User: The target is a bacterial nucleotidyltransferase domain-containing protein.

Target sequence: MLSETDQQIVNRFKGLLHEQGVPVEDLIVFGSRARGDAETDSDLDILIVVSRKDKEVVRIVDHCAWEIGFNESIIIQPVVMTHQQAYESPERVSLLMQAVREEGVHV

Starting nanobody, numbered sequentially: QVQLQESGGGLVEAGGSLRLSCLGSGLGSDFVIMGWFRQAPGKEREFVASISLITGSTNYADSVKGRFTISRDNAKNTVYLQMSSLKPEDTAVYYCAGLTEGYQRVWGQGTQVTVSS

Computed backbone of the complex, before any changes:
């Protein structure tokens, strides 16, 4: 379960992604902040599942992560995948996706 | 390595103005965002303002909106914080910060701003 502060940060990030037209299907926090063992300066690891992935979508996600992360004084580490990459391809068995399945918090 | 250097702090009367400057230098000083944080005695460091060096977009904390303006020069490695209508509550150490494209945050050493009533 995310802290109230982390939930507010994620809500702002999600809102900005929507404003910028990113076709988000799912947002999943993983890593130490999802596990509840994060330190104050721990990165916020977040998987963004999109319906369409191209260079422009990735660039927009990076800009949103940079802006929200800077303002909130944390590092947001985004990972962008399509639905197929996350759930239907070899990436679905990666160590990253295993962590997402075991500890991820859908937001 | 990559460094940030603040200048422009000092003592000013309430209602007055100050302009802070922050110069980025060193190899790898390819910031995507630069901005300002501040820390008053006994309080946590708080966000003040930021500017994207990619898009020019600016953001401000609610407490400074309409009074502070962040800007950058044509050199792209220098940002300014124009502070107006200063209040005693603005007294703090002001830190410049930058974020690189590689997601590394860099901090300056801080400059003291003191607003007397």
């Amino acid at each position: 379960m995310l802290s109230e502060t982390d939930q507010q940060i994620v809500n702002r990030f999600k809102g900005l992604l929507h404003e910028q037209g990113v076709p988000v299907e799912d947002l999943i926090v993983f890593g130490s902040r999802a596990r509840g063992d994060a330190e104050t300066d721990s990165d916020l690891d977040i998987l963004i599942v999109v319906s369409r992935k191209d260079k422009e979508v990735v660039r927009i996600v990076d800009h949103c992560a940079w802006e929200i992360g800077f303002n909130e004084s944390i590092i947001i580490q985004p990972v962008v995948m399509t639905h197929q990459q996350a759930y239907e391809s070899p990436e679905r068995v990666s160590l990253l996706m295993q962590a997402v399945r075991e500890e991820g918090v859908h937001v | 390595q990559v460094q940030l250097q603040e200048s422009g702090g000092g003592l000013v009367e309430a209602g007055g103005s100050l302009r802070l400057s922050c110069l980025g230098s060193g190899l790898g000083s390819d910031f995507v965002i630069m901005g300002w944080f501040r820390q008053a005695p006994g309080k946590e460091r708080e966000f003040v303002a930021s500017i994207s060096l990619i898009t020019g977009s600016t953001n401000y904390a609610d407490s400074v909106k309409g009074r502070f303006t962040i800007s950058r020069d044509n050199a792209k490695n220098t940002v300014y914080l124009q502070m107006s209508s200063l209040k005693p509550e603005d007294t703090a150490v002001y830190y410049c910060a930058g974020l690189t494209e590689g997601y590394q945050r860099v901090w300056g050493q801080g400059t003291q701003v003191t607003v007397s009533s």

Model: None of these binders has been made or tested, so every structure and binding effect is a prediction.

User: Does the first trial, G35L, reduce the binder's affinity for the target?

Model: Yes, predicted affinity falls sharply. G35, in CDR1, only grazes the target's F70, and with leucine no reliable complex emerges. Glycine may leave room that a larger side chain would crowd. The starting nanobody remains the working design.

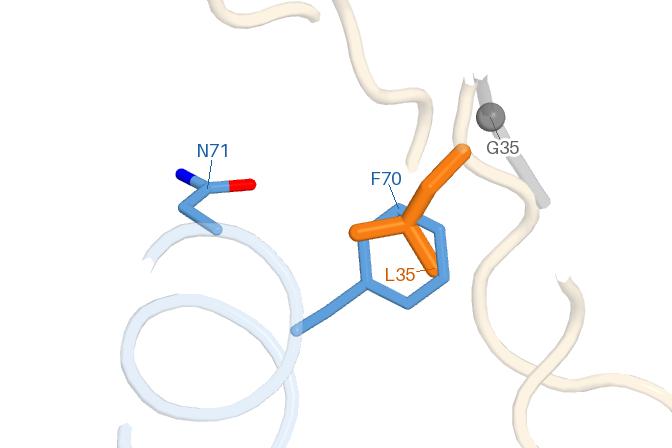
G35L is overlaid on the earlier pose near F70 and N71, with the old residue gray, the new one orange and target residues blue. These views use one predicted model apiece and draw its polar contacts as dashes; the text counts only contacts that most of the models share.

User: Is binding better after V32G, I33T and Y103F together?

Model: No, it is predicted to be much worse. In CDR1, V32 rests against the target's W66, and I33 against W66, E67 and F70. Y103, in CDR3, hydrogen-bonds to the target's D62 and W66 and packs against W66, I75 and P78. The variant has no dependable pose. Shrinking the CDR1 side chains plausibly uncovers the aromatic rings, but no single substitution can be blamed.

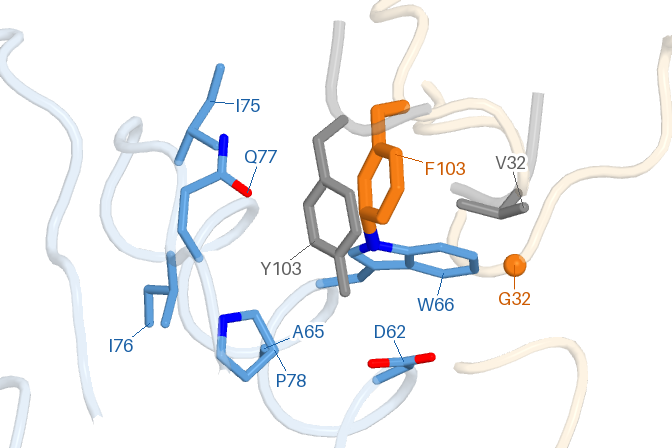
Y103F and V32G are shown with target residues including D62, W66, I75 and P78.

User: Does Y103N alone bind more or less avidly than the working design?

Model: More avidly, by prediction. Asparagine gives up the tyrosine's hydrogen bonds and keeps only its contact with the target's I75. The contacts don't explain the gain, though they suggest the ring is dispensable. Y103N joins the working design.

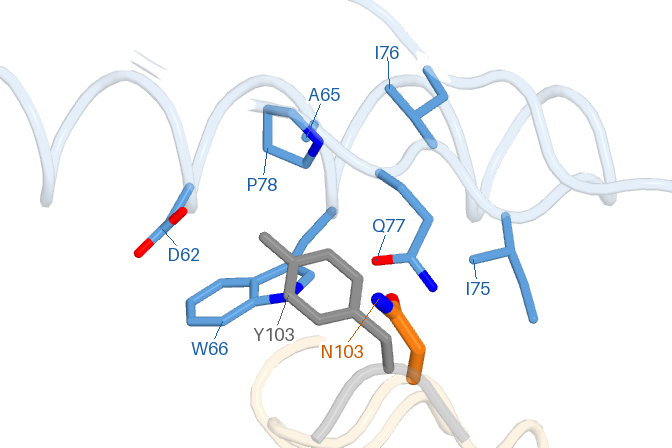
Y103N is shown with target residues including D62, W66, I75 and P78.

User: Is the S52N variant a tighter or a looser binder?

Model: Far looser, as modelled. S52, in CDR2, has no consistent contact with the target here, and asparagine merely brushes the target's E67. So small a change in contacts leaves the drop unexplained. Serine stays.

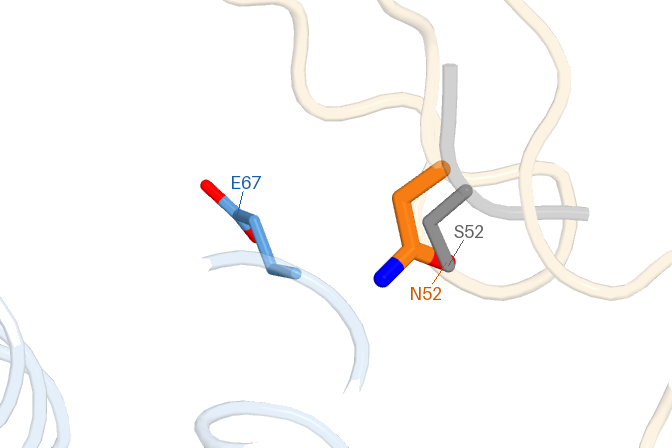
S52N is shown beside the target's E67.

User: What would you expect from I33M?

Model: Expect stronger binding, probably. Methionine lies against the same target residues as isoleucine: W66, E67 and F70. Being unbranched and flexible, it may fit the aromatic rings more closely, and sulfur often sits well against such rings. I33M is carried forward.

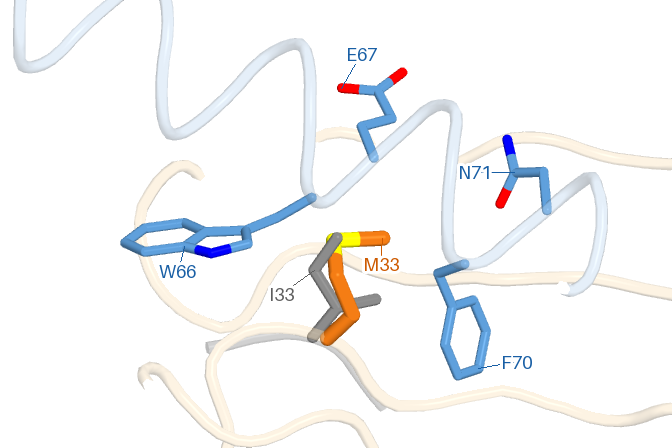
I33M is shown with the target's W66, E67, F70 and N71.

User: Does N103D reduce affinity?

Model: Yes, computed affinity drops steeply. Asparagine rests on the target's I75, whereas aspartate hydrogen-bonds to Q77 and lies near the target's likewise negative D43. The binder shifts: its framework residues F37 and F47 meet W66, while V32 leaves W66 and M33 leaves E67 and F70. As the two side chains are similar in shape, charge is the likely cause. N103 stays.

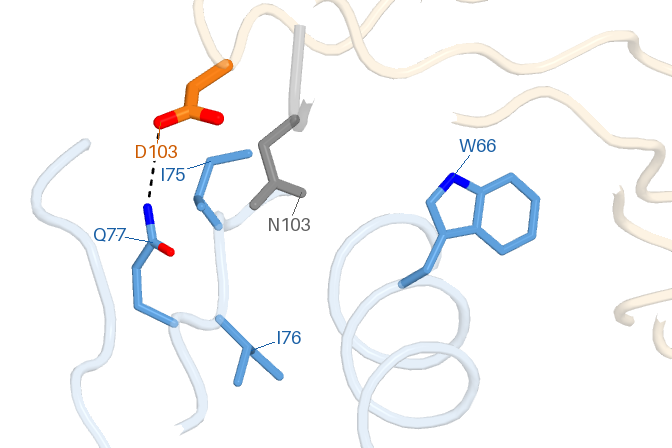
N103D is shown with the target's W66, I75, I76 and Q77.

User: Is binding better after S52T, A97M and R105K, or not?

Model: Not better; the prediction is worse. In the working design S52 now hydrogen-bonds to the target's H63, a bond threonine loses. In CDR3, M97 keeps alanine's contact with the target's F70 and adds S73. R105 hydrogen-bonds to the backbone of the target's G69 and F70, while lysine turns to the S73 backbone and I75. The binder's I54 also leaves H63, and N59 leaves E67. Arginine's broad tip may suit that backbone better, but the effects can't be separated. None is kept.

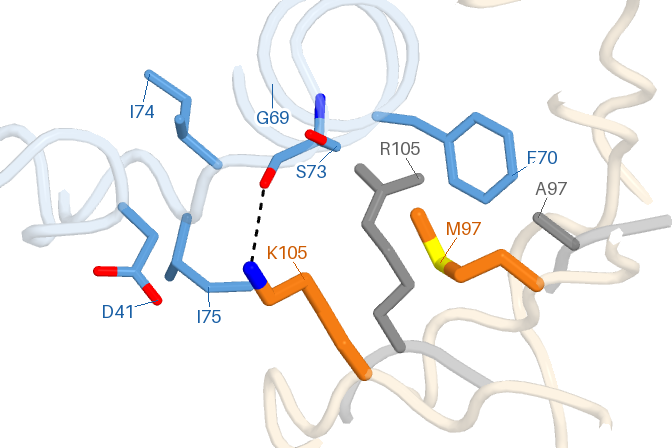
R105K and A97M are shown with target residues including G69, F70, S73 and I75.

User: With T55I, S57G and N103V, does the variant bind more or less avidly?

Model: Less avidly, the prediction says. In CDR2, isoleucine at 55 touches the target's H63 as threonine does, and glycine at 57 loses serine's faint contact with E67. V103 only skims the target's W66 and I75. Poorer packing there or a floppier CDR2 could be responsible. The working design is unchanged.

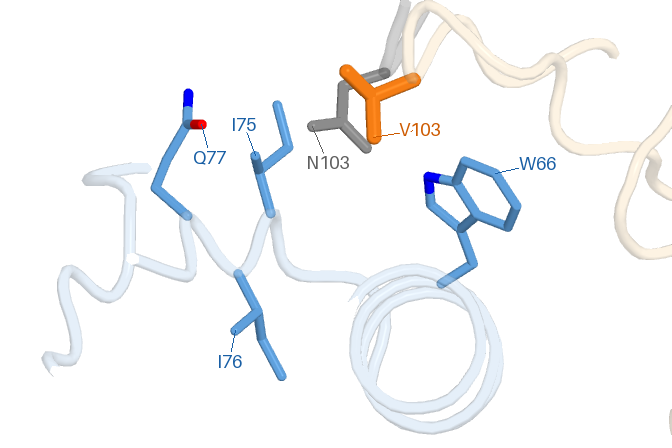
N103V is shown with the target's W66, I75, I76 and Q77.

User: Relative to the working design, is a variant with I54H, S57R and N59S tighter or looser?

Model: Tighter, as computed. Within CDR2, H54 takes over isoleucine's contact with the target's H63, and S59 preserves asparagine's hydrogen bond to E67. Where S57 hardly reaches E67, arginine forms salt bridges with the target's E19 and E67. A long, positive side chain suits this acidic patch, although the gain belongs to the set. All three enter the working design.

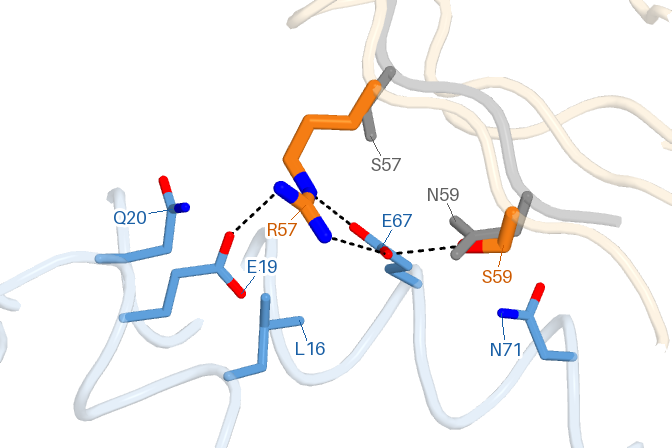
S57R and N59S are shown with target residues including E19, Q20, E67 and N71.

User: What should I expect from M33K?

Model: Expect much weaker binding. Methionine spans the target's W66, E67 and F70, and lysine yields no trustworthy pose. Despite the nearby E67, burying a charge here probably costs too much; the nonpolar isoleucine and methionine both fit. M33 stays.

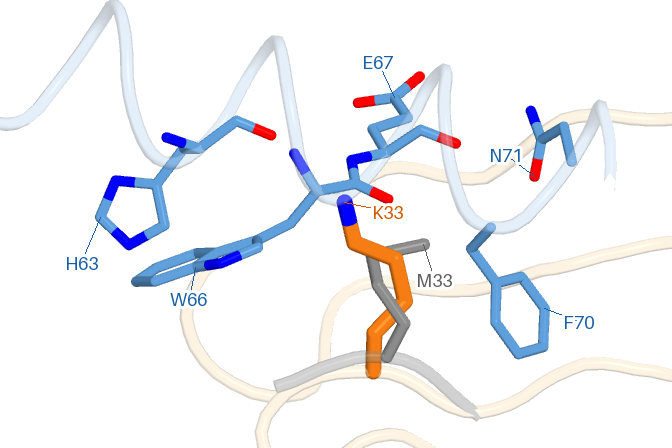
M33K is overlaid on the earlier pose, near target residues including W66, E67 and F70.

User: Does R105S reduce affinity?

Model: Yes, modelled affinity decreases greatly. Arginine bonds to the backbone of the target's G69 and F70 and lies against F70 and S73. Serine makes no lasting contact, and the binder moves. It is presumably too short to replace this anchor, so R105 stays.

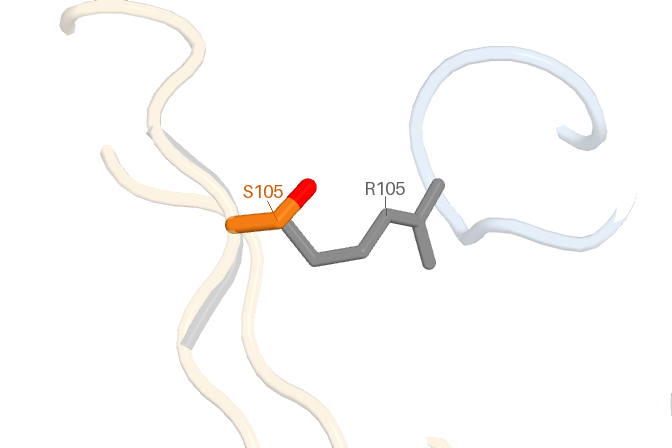
R105S is shown with the old binder overlaid on the new pose and no target residue close enough to draw.

User: Is binding better after L99Y, T100R and R105L?

Model: No, it is computed to be worse. In CDR3, Y99 keeps leucine's contacts with the target's W66 and F70 and adds I75, while R100 loses threonine's light touch on W66. L105 still packs against F70 and S73, but its side chain cannot hydrogen-bond. New contacts elsewhere, such as the binder's H54 with W66, don't compensate. Losing arginine's backbone bonds would fit the other trials at 105, though it isn't isolated here. The set is dropped.

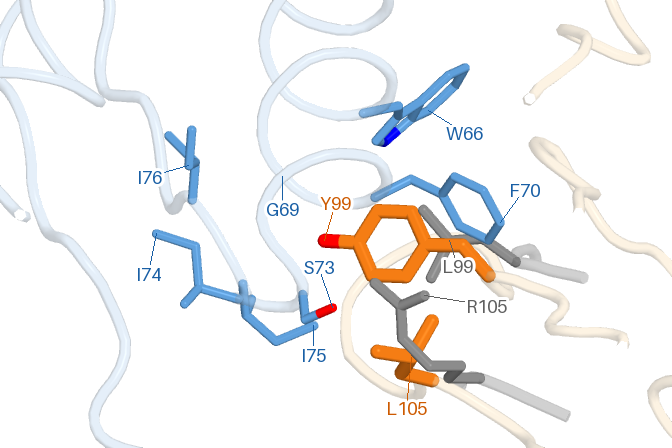
R105L and L99Y are shown with target residues including W66, G69, F70, S73 and I75.

User: Does the E101D variant bind more or less avidly?

Model: About equally avidly, by prediction. Both acidic side chains rest against the target's W66, so this CDR3 position seems to tolerate a shorter one. The working design keeps E101.

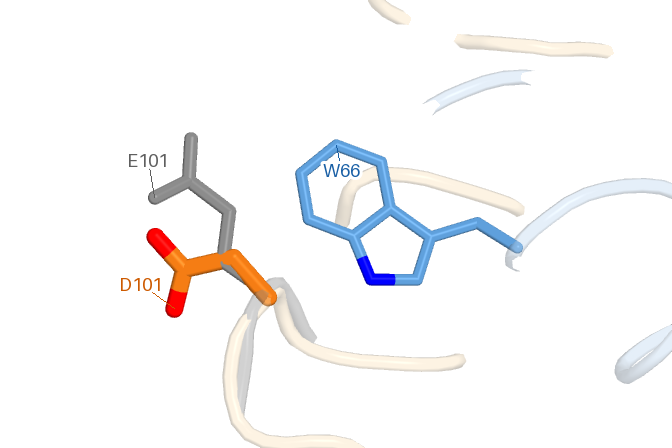
E101D is shown beside the target's W66.

User: Is a variant with G35F, A97G and N103D tighter or looser?

Model: It is predicted to be far looser. G35 and A97 border the target's F70, and N103 touches I75, but the variant finds no convincing pose. N103D is already harmful alone, and phenylalanine may crowd position 35, so little can be learned about A97G. None is adopted.

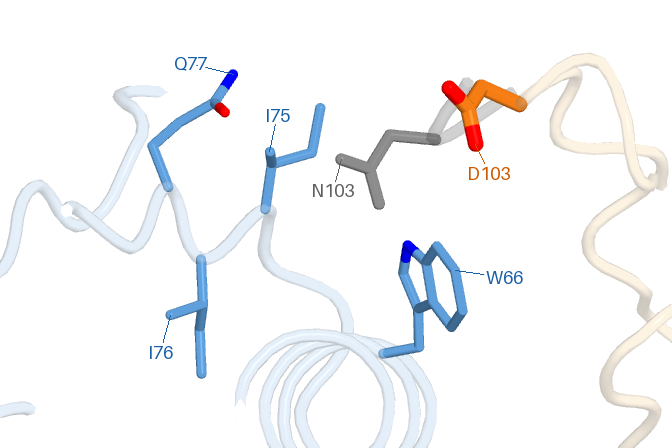
N103D is overlaid on the earlier pose beside the target's W66, I75, I76 and Q77.

User: What would you expect if H54I restored the isoleucine?

Model: Expect roughly unchanged binding. Either residue packs against the target's H63. The binder's R57 trades its salt bridge with E19 for contact and a hydrogen bond with Q20, while T55 leaves H63 and S59 loses its bond to E67. This suggests the earlier CDR2 gain comes from S57R, N59S or both, and that this edge can rearrange. H54 stays.

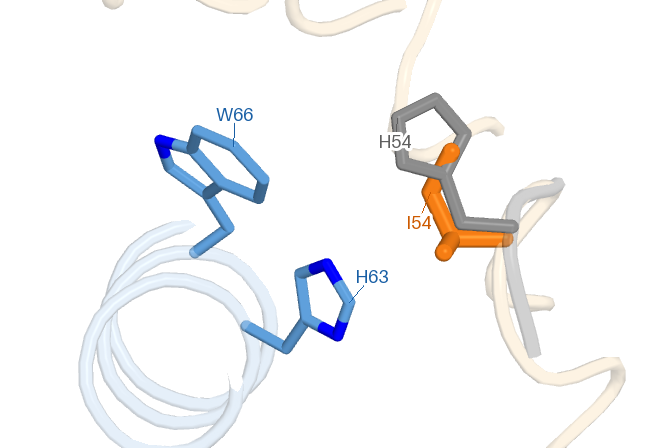
H54I is shown with the target's H63 and W66.

User: Does V32L reduce affinity?

Model: Yes, predicted affinity decreases. Leucine still meets the target's W66, but the binder's H54 loses H63, E101 loses W66 and N103 loses I75. The longer side chain may prop the neighboring loops away from the target. V32 is retained.

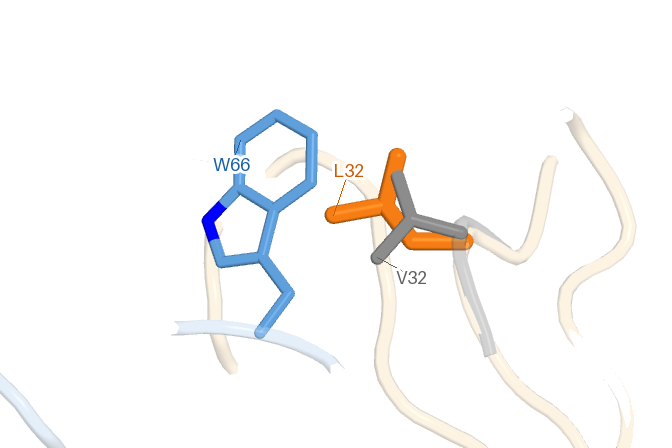
V32L is shown beside the target's W66.

User: Is binding better after V32R, G35V and G98S, or not?

Model: Not; it is modelled as much worse, and the binder docks differently. R32 gives up valine's contact with the target's W66 for I75 and a salt bridge with D43. V35 presses on W66 and F70, where glycine only grazes F70, and S98 in CDR3 touches F70 as lightly as glycine does. Added bulk or charge may disrupt the original fit, and the new salt bridge doesn't make up for it. The set is discarded.

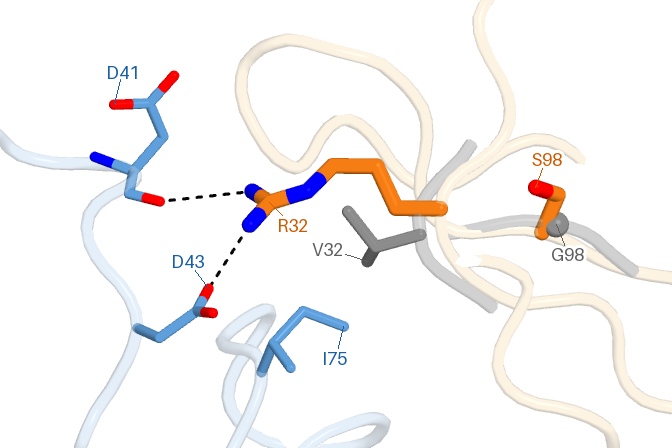
V32R and G98S are shown near the target's D41, D43 and I75, with the old binder overlaid on the new pose.

User: Which design is best overall?

Model: The one carrying I33M, I54H, S57R, N59S and Y103N. It is predicted to bind far better than the starting nanobody, with a confidently modelled interface.

Final sequence: QVQLQESGGGLVEAGGSLRLSCLGSGLGSDFVMMGWFRQAPGKEREFVASISLHTGRTSYADSVKGRFTISRDNAKNTVYLQMSSLKPEDTAVYYCAGLTEGNQRVWGQGTQVTVSS

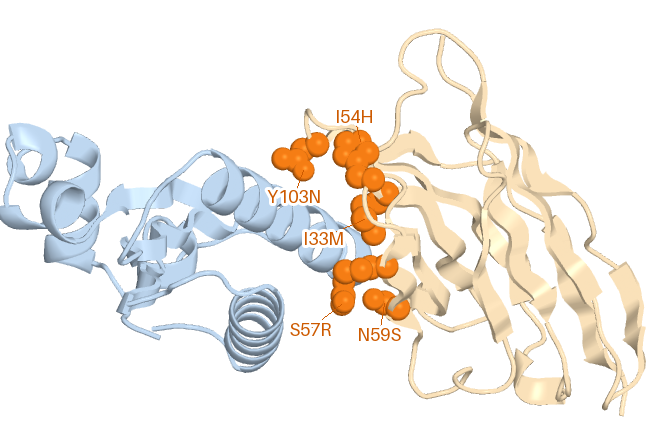
The final complex shows the target in pale blue, the binder in pale orange and the changed side chains as orange spheres.

User: What does this target want from a binder?

Model: The predictions favor close, mostly nonpolar packing around the target's helical W66 and F70, supplied by the binder's V32, M33, F37, A97 and L99. They prefer methionine to isoleucine at 33, valine to leucine at 32, and glycine at 35, where every variant with a larger residue fares badly.

Around that core, they favor arginine at 105 to hydrogen-bond with the target's G69 and F70 backbone, asparagine at 103 against I75, and R57 together with S59 facing the acidic E19 and E67 patch. The binder's S50 adds a hydrogen bond to the target's N71. Position 54 accepts histidine or isoleucine, and 101 either acidic residue.

They argue against lysine at 33, aspartate at 103, asparagine at 52 and serine at 105, and against new contacts that come at the price of dislodging the binder from W66 and F70.